# Nanobody variants against a DUF3168 domain-containing protein

The target, a DUF3168 domain-containing protein: MTTPILPDVEALTLKALRARLKDVRVVADLPADWDAASPLVVAHRVGGAAIDPRFADRALMDVQTWHTNRRSASRLAREVRATLVDACRTAVSDAEGSLSHFQEVTGPWSPGPGDHATLSRFIATYQLTARAAR

The starting nanobody, numbered sequentially along its chain: EVQLLESGGGEVQPGGSLRLSCAASGFTVSTNSMSWYRQAPGKQREWVSVIFKTGIAIYAESVKGRFTISRDNAKNTLYLQMSSLRAEDTAVYYCAKLLFSPFQIIADYWGQGTLVTVKP

Predicted structure:
């Protein structure tokens, strides 16, 4: 009679991306050893709250795409979006639950070169809902 | 104490060449990713090039094929070889040490800058 552990939406997101994206490094944190030899997708939870802490969690996910040129970064970002839409539609899952709903908060956009050491990247924000198994 | 000291700036004619140097102390250049930035008068600072600690180098499109970033690990020094210089390359050039955080790459230490002026 204990409340189920809600699924880790970040982990499910990484699972879905890794299953579809070939020759792309998919991680939760920007690796200190990244050197642009391969494109990189960083997906990590930046907020959100459980819809119902017994059954469903809705994560606010920041998704960044890093590449050596703008056109390729944009294409990968749009492919990531499509992958996440499909992952929610097909209920990508693990032992703790499954993805169930996708909502775009901010579609892919590219920050300018700014004050930071910014390579070609796109940023998007998505709400992803996952439901507990059981 | 981390310090970065740029040198090698000056006036040059269009089509000319310059080599900028960045002497580093307080850390080892070869175990860090290093970058060059520039800031033209009235404009935002822009990224020029990075050399990752692995040795791979990447360039902004505006300088690709004309600029080469390199390092001399024995001298603990970063270089920017500039050729085919144009008027739009006029700027103060900054050397920076990069820090990889979980969410972004930032420049955590900067030099004072060296001025490059390409005459009209």
């Amino acid at each position: 009679m204990t409340t189920p552990i809600l699924p880790d939406v970040e982990a499910l997101t990484l699972k879905a991306l890794r299953a579809r994206l070939k020759d792309v490094r998919v991680v939760a944190d920007l690796p200190a050893d990244w050197d642009a030899a391969s494109p990189l997708v960083v997906a990590h939870r930046v907020g959100g709250a459980a819809i119902d802490p017994r059954f469903a969690d809705r994560a606010l996910m920041d998704v960044q795409t890093w590449h050596t040129n703008r056109r390729s970064a944009s294409r990968l970002a749009r492919e990531v979006r499509a992958t996440l839409v499909d992952a929610c539609r097909t209920a990508v899952s693990d032992a703790e639950g499954s993805l169930s709903h996708f909502q775009e908060v901010t579609g892919p956009w590219s920050p300018g070169p700014g004050d930071h050491a910014t390579l070609s990247r796109f940023i998007a924000t998505y709400q992803l809902t996952a439901r507990a198994a059981r | 104490e981390v310090q970065l000291l740029e040198s090698g700036g000056g006036e040059v004619q269009p089509g000319g060449s310059l080599r900028l140097s960045c002497a580093a102390s307080g850390f080892t250049v070869s175990t860090n990713s290093m970058s060059w930035y520039r800031q033209a008068p009235g404009k935002q600072r822009e990224w020029v090039s990075v050399i990752f600690k692995t040795g791979i180098a990447i360039y902004a499109e505006s300088v690709k094929g004309r600029f080469t970033i390199s390092r001399d690990n024995a001298k603990n020094t970063l270089y920017l070889q500039m050729s085919s210089l144009r008027a739009e390359d006029t700027a103060v050039y900054y050397c920076a040490k990069l820090l990889f955080s979980p969410f972004q790459i930032i420049a955590d230490y900067w030099g004072q800058g060296t001025l490059v002026t390409v005459k009209p």

Nothing here is measured in a lab: every structure, and every effect assigned to a mutation, is a computed prediction.

## The CDR3 loop and the CDR2 flank

What does p.Phe103Arg do in the binder's CDR3?

It is expected to enhance affinity greatly, and the variant becomes the working design. Phe103 rests against target His44 and hydrogen-bonds through its backbone to target Gln64. Arginine keeps these contacts, adding a salt bridge to target Asp29 and hydrogen bonds to the target's His44 and Ala28 backbone. This polar patch appears to suit a long, positive side chain that can donate hydrogen bonds.

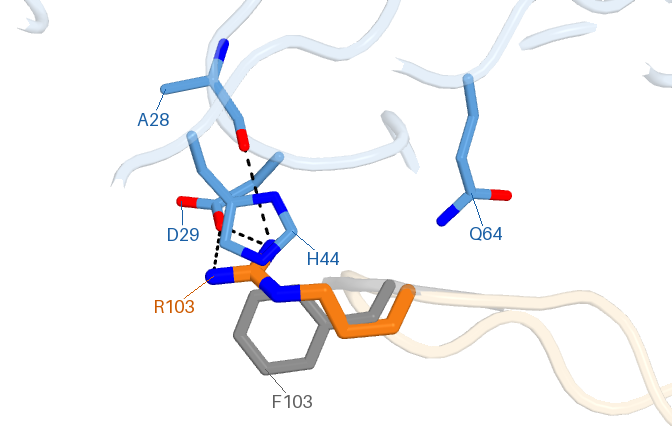
The site of p.Phe103Arg, with the old side chain gray, the new one orange, and target Ala28, Asp29, His44 and Gln64 blue. Each close-up shows one of several predicted models, with close polar atoms joined by dashes; the text counts only contacts that most of the models share.

How does p.Ser35Leu + p.Ile58Asn fare?

Predicted affinity falls sharply, so the working design stands. Binder Ser35 in CDR1 only grazes target Ala117, while Ile58 in CDR2 lies against target Thr68. The variant cannot be placed reliably on the target. Crowding by leucine or lost nonpolar contact at asparagine could be responsible.

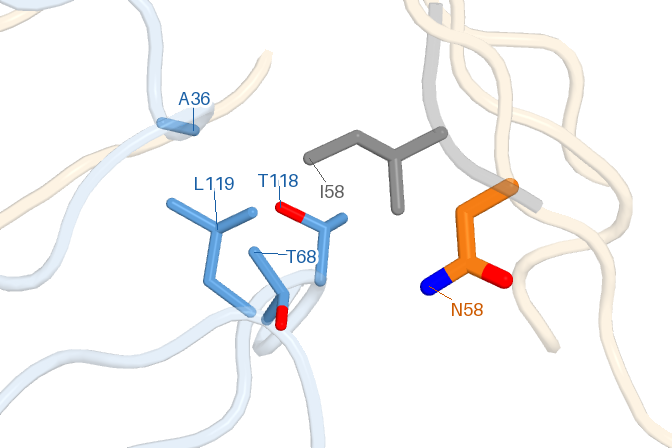
The p.Ile58Asn mutation with target Ala36, Thr68, Thr118 and Leu119.

What follows from p.Val50Thr + p.Ile56Leu + p.Phe100Trp?

The set is expected to reduce affinity greatly and is dropped. Beforehand, binder Val50 meets target Thr118, binder Ile56 meets target Asp35 and Ala37, and binder Phe100 covers target Leu30, Ala32 and Trp34. No dependable complex emerges, so the effects of added polarity, altered branching and a larger ring cannot be separated.

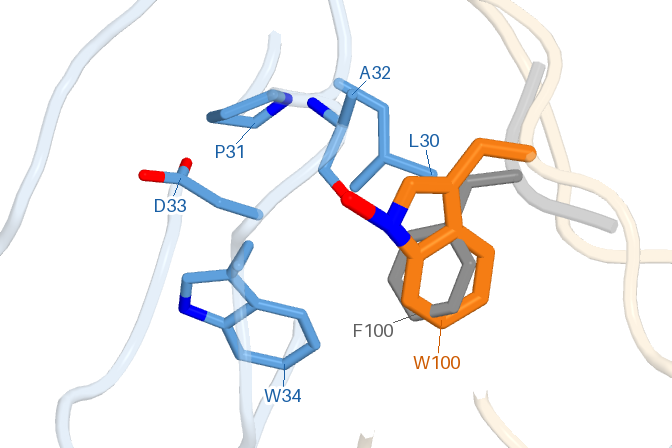
The p.Phe100Trp mutation beside the target stretch from Leu30 to Trp34.

Does p.Ser101Pro make a difference?

Yes, it is expected to reduce affinity, and serine stays. Either residue only brushes target Leu30, but with proline, binder Arg103 loses its hydrogen bond to the target's Ala28 backbone. Proline's constrained backbone may shift the neighboring part of CDR3.

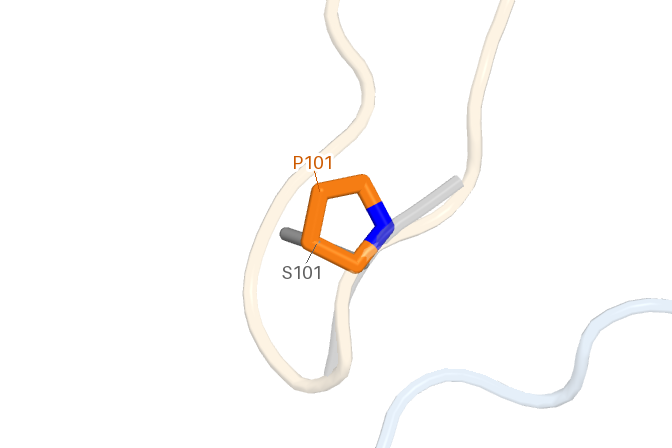
A close-up of p.Ser101Pro, with no target residue near enough to draw.

What about p.Phe52Arg + p.Pro102Val + p.Ile105Val?

A large loss of affinity is predicted, and none is kept. Binder Phe52 sits on target Asp35, Ala36 and Leu119, and binder Ile105 on target Leu30, Trp34 and Trp66. Binder Pro102 touches target Asp29 and shares a backbone hydrogen bond with target Leu30. The new contacts are uncertain, but the mutations plausibly disturb both nonpolar packing and loop shape.

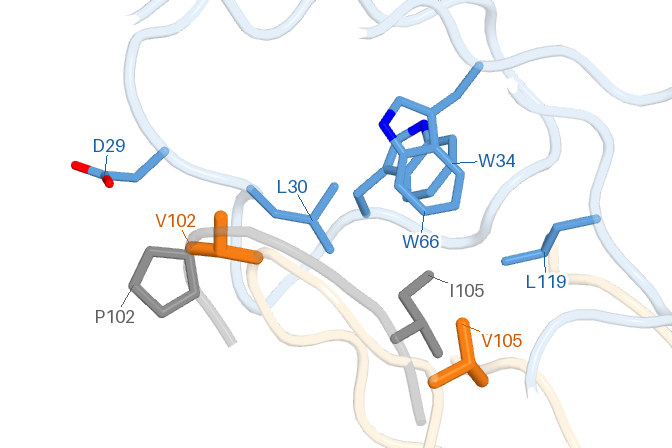
The p.Pro102Val + p.Ile105Val mutations with target Asp29, Leu30, Trp34, Trp66 and Leu119.

## Around target Trp34, His44 and Arg121

Where does p.Phe100Tyr + p.Gln104Asp lead?

This pair is expected to enhance affinity and is carried forward. Binder Tyr100 keeps the ring's contacts with target Leu30, Ala32 and Trp34 and adds a hydrogen bond to the Trp34 backbone. Binder Gln104 only skims the target, whereas Asp104 forms a salt bridge with target Arg121. Either new interaction could contribute.

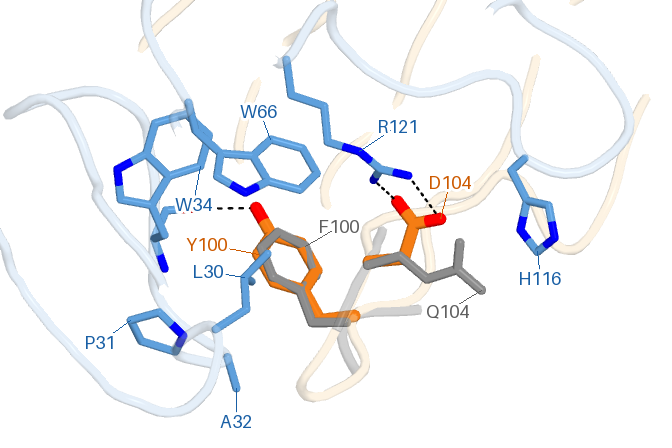
The p.Phe100Tyr + p.Gln104Asp mutations with target residues including Leu30, Trp34 and Arg121.

What is the effect of p.Ile58Thr + p.Arg103Gln?

Modelled affinity drops steeply, and the pair is set aside. Binder Ile58 contacts target Thr68 and Leu119, and binder Arg103 holds its polar network around target Asp29 and His44. Although the variant has no trustworthy arrangement to inspect, threonine offers less nonpolar surface and glutamine cannot form a salt bridge, so both may cost something.

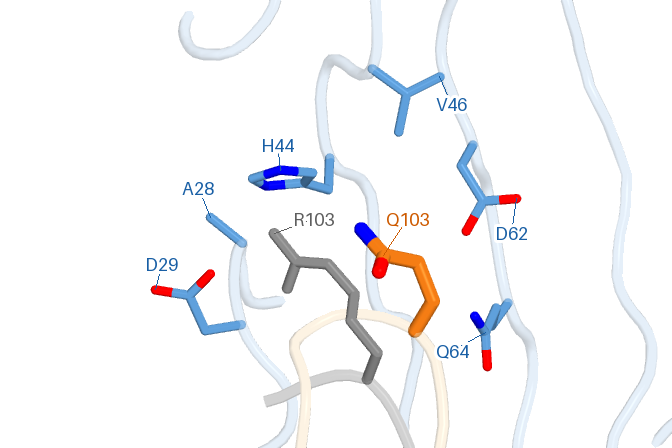
The p.Arg103Gln mutation with target residues including Asp29, His44, Asp62 and Gln64.

How does p.Lys53Ile + p.Ile105Gln compare?

It is expected to reduce affinity greatly and is not adopted. Binder Lys53 hardly reaches target Ala32, but binder Ile105 nestles against target Leu30, Trp34, Trp66 and Thr118, with a backbone hydrogen bond to the last. A polar amide in this largely hydrophobic patch is the likelier problem, though the variant's placement is unresolved.

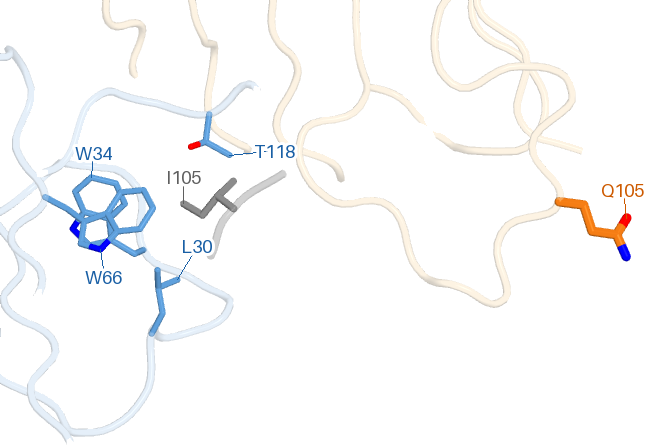
The p.Ile105Gln mutation overlaid on the working design's pose, with target Leu30, Trp34, Trp66 and Thr118.

What happens with p.Ile56Lys + p.Arg103Phe?

Much weaker binding is predicted, leaving the working design unchanged. Lysine replaces a branched side chain lying on target Asp35 and Ala37, and phenylalanine removes the charge paired with target Asp29. The new contacts cannot be read reliably, but the result agrees with the earlier preference for arginine at binder position 103.

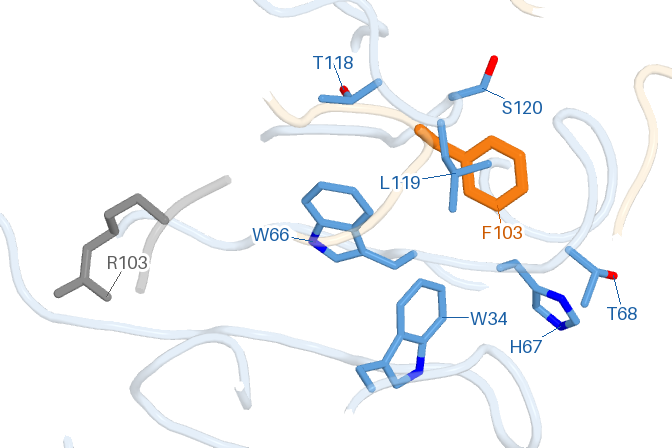
The p.Arg103Phe mutation overlaid on the working design's pose, with target residues including Trp34, Trp66 and Leu119.

What does p.Asp104Met do alone?

It is expected to reduce affinity, so aspartate remains. Methionine trades the salt bridge to target Arg121 for contact with target His116, and binder Arg103 loses its bond to the target's Ala28 backbone. This suggests that aspartate's charge pairing is worth more here than added nonpolar contact.

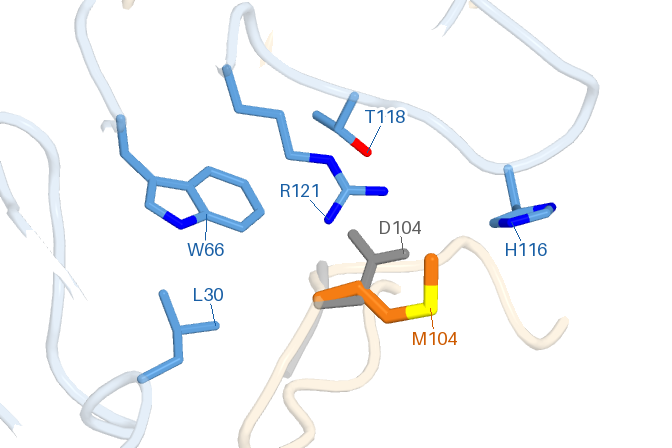
The p.Asp104Met mutation with target Leu30, Trp66, His116, Thr118 and Arg121.

## The target loops around Asp35 and Asp115

What comes of p.Thr54Ser + p.Tyr100Phe + p.Ser101Thr?

Together they are expected to enhance affinity, and all enter the working design. Binder Ser54 preserves threonine's hydrogen bond to target Asp35, and binder Thr101 still only grazes target Leu30. Binder Phe100 keeps its packing but gives up the bond to the target's Trp34 backbone, while binder Ile58 gains contact with target Ala36. These small shifts do not clearly explain the gain.

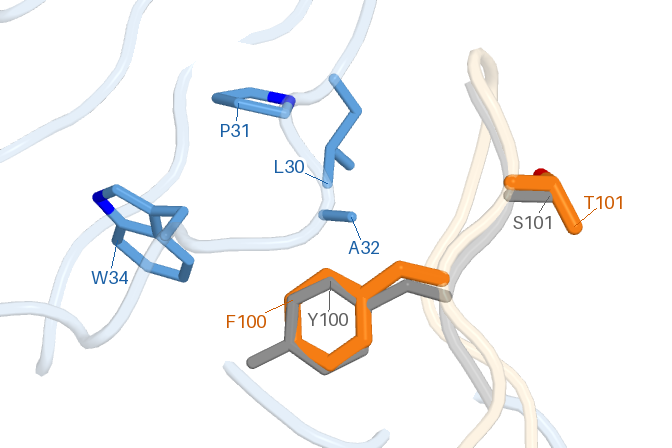
The p.Tyr100Phe + p.Ser101Thr mutations with target Leu30, Pro31, Ala32 and Trp34.

How does the interface respond to p.Phe52His + p.Ile56Leu + p.Pro102Asn?

Computed affinity is far lower, and the variant is discarded. Binder Phe52 and Ile56 together cover target Trp34 through Ala37 and Leu119, while binder Pro102 meets target Asp29 and Leu30. A more polar ring, different branching or a looser loop might each hurt, but no reliable structure distinguishes them.

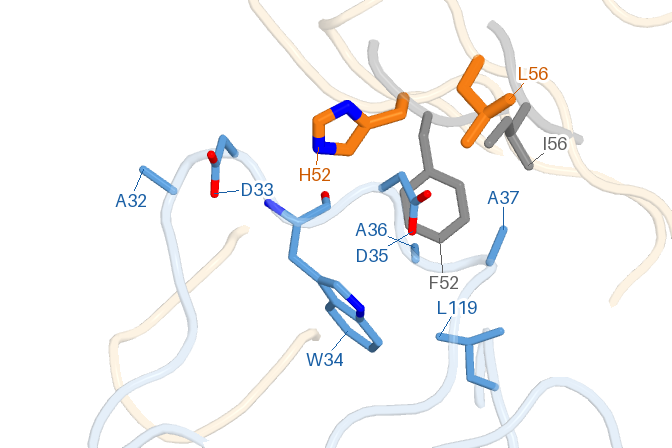
The p.Phe52His + p.Ile56Leu mutations with target Ala32 through Ala37 and Leu119.

What changes with p.Ala107His?

The mutation is expected to reduce affinity and is left out. Histidine leans on target Asp115, which alanine scarcely reaches, and binder Tyr37 also gains contact there. However, the binder's Trp47, Phe52 and Ile56 lose touch with the target's Leu119, Trp34 and Ala37, respectively. Extra bulk here may tilt the binder away from its other contacts.

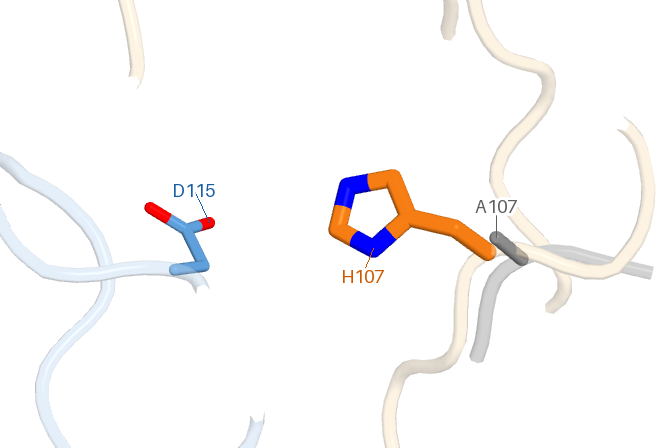
The p.Ala107His mutation beside target Asp115.

## CDR3 against target Leu30, Gln64 and His116

What results from p.Pro102Gly + p.Arg103Tyr + p.Asp104Gly?

Affinity is expected to fall greatly, so the existing loop stays. Binder position 102 loses its contacts with target Asp29 and Leu30 and takes over the backbone bond to target Gln64. Binder Tyr103 lacks arginine's hold on target His44, bonding through its backbone to target Arg121, whose salt bridge disappears. Binder Ile58 also leaves target Thr68. The flexible glycines may let the loop rearrange.

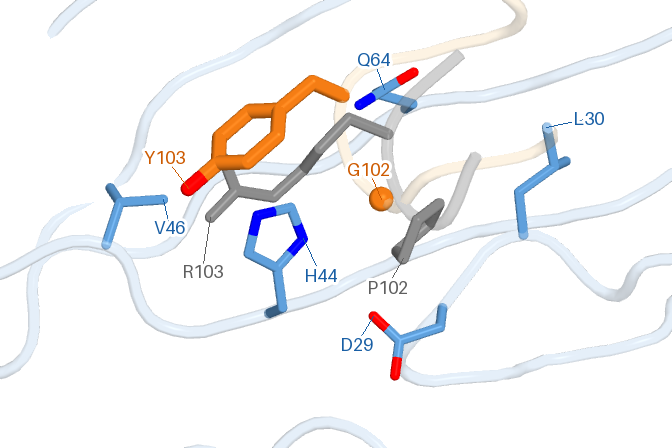
The p.Pro102Gly + p.Arg103Tyr mutations with target Asp29, Leu30, His44, Val46 and Gln64.

How does p.Ile56Val + p.Phe100Ile turn out?

Predicted affinity declines, and neither is retained. Binder Val56 reaches target Asp35 but no longer Ala37, and binder Ile100 reaches target Leu30 and Ala32 but no longer Trp34. Binder Arg103 also loses its backbone bond to target Gln64. Both replacements remain hydrophobic but appear too small to span the same surface.

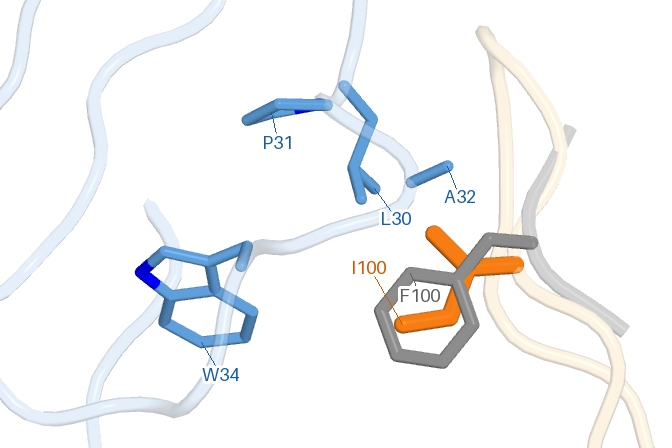
The p.Phe100Ile mutation with target Leu30, Pro31, Ala32 and Trp34.

And p.Asp104Glu + p.Ile106Asn?

This pair is expected to reduce affinity sharply and goes no further. Despite keeping the charge, binder Glu104 makes no salt bridge to target Arg121, which suggests that length matters. Binder Asn106 only brushes target His116, where isoleucine packs. The binder's Ile56 and Phe100 also lose contact with target Asp35 and Trp34, respectively.

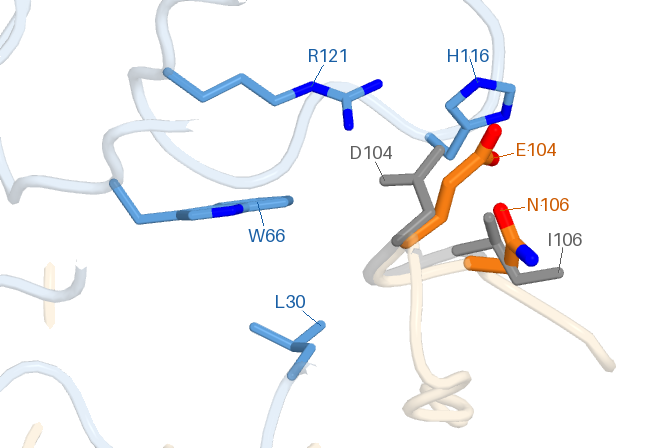
The p.Asp104Glu + p.Ile106Asn mutations with target Leu30, Trp66, His116 and Arg121.

What does p.Phe52Leu + p.Phe100Tyr + p.Ile106Leu bring?

It brings a large predicted loss of affinity and is not kept. Binder Leu52 retains target Asp35 but loses Trp34, Ala36 and Leu119, and binder Ser54 no longer hydrogen-bonds to that aspartate. Binder Tyr100 swaps packing against target Trp34 for a bond to its backbone, while binder Leu106 still meets target His116. Since tyrosine is tolerated in an earlier working design, losing the Phe52 ring is the likeliest cause, though it is not tested alone.

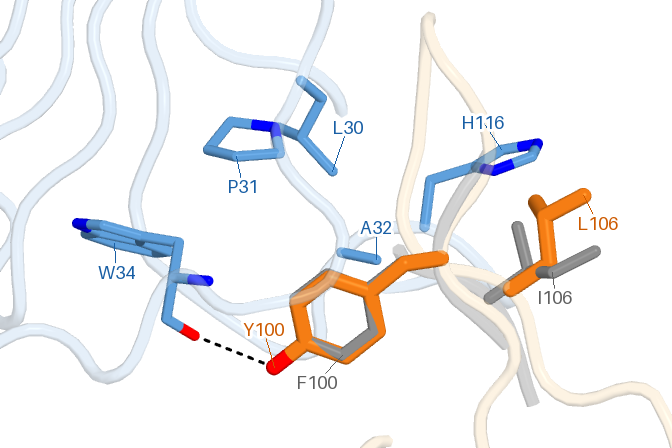
The p.Phe100Tyr + p.Ile106Leu mutations with target Leu30, Pro31, Ala32, Trp34 and His116.

How does p.Phe100Leu fare by itself?

It is expected to reduce affinity, so phenylalanine stays. Leucine still touches target Leu30, Ala32 and Trp34, but the binder's Trp47, Phe52 and Ile58 lose contact with target Leu119, Trp34 and Ala36, respectively. The flat ring may help seat the wider interface.

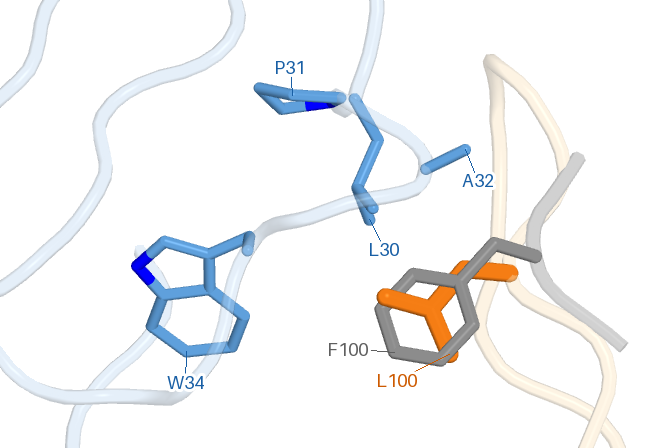
The p.Phe100Leu mutation with target Leu30, Pro31, Ala32 and Trp34.

## The whole interface

The best design overall carries p.Thr54Ser + p.Ser101Thr + p.Phe103Arg + p.Gln104Asp. Its interface is modelled with confidence, and its predicted affinity is far above that of the start.

Its sequence: EVQLLESGGGEVQPGGSLRLSCAASGFTVSTNSMSWYRQAPGKQREWVSVIFKSGIAIYAESVKGRFTISRDNAKNTLYLQMSSLRAEDTAVYYCAKLLFTPRDIIADYWGQGTLVTVKP

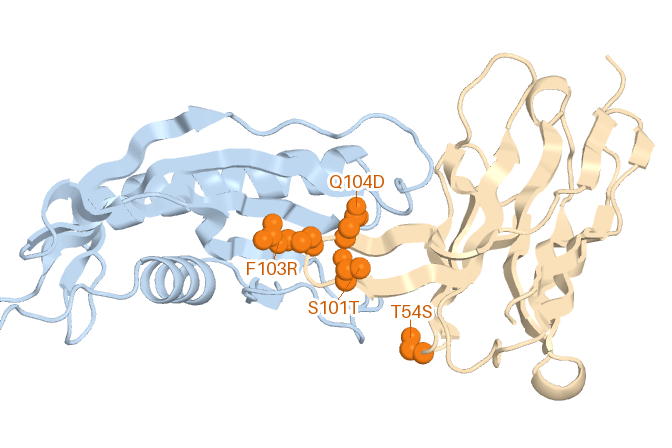
The final complex, with the target pale blue, the binder pale orange and the side chains that differ from the start as orange spheres.

What does this target want from a binder?

In CDR3, the predictions favor Arg103, which gives the clearest gain from a single mutation. It engages target His44 and Gln64, although its salt bridge to target Asp29 is absent from the final model. Next to it, they favor the short, acidic Asp104 opposite target Arg121. Nonpolar binder residues surround this pair: a phenyl-sized ring at 100, Pro102 beside target Asp29, Ile105 against target Leu30, Trp34 and Trp66, and Ile106 against target His116.

In CDR2, they favor aromatic Phe52 and branched Ile56 and Ile58 over the target's Trp34 to Ala37 loop and Leu119, with a small hydroxyl side chain at 54 for target Asp35. These preferences, like those at 102, 105 and 106, rest on combined mutations and are less certain. The binder's framework adds Arg45 and Trp110 at target Asp115, and Trp47 at target Thr118 and Leu119.

The predictions disfavor shrinking the binder's hydrophobic contacts or making them polar, placing proline at 101, loosening CDR3 with glycines, and adding bulk at 107.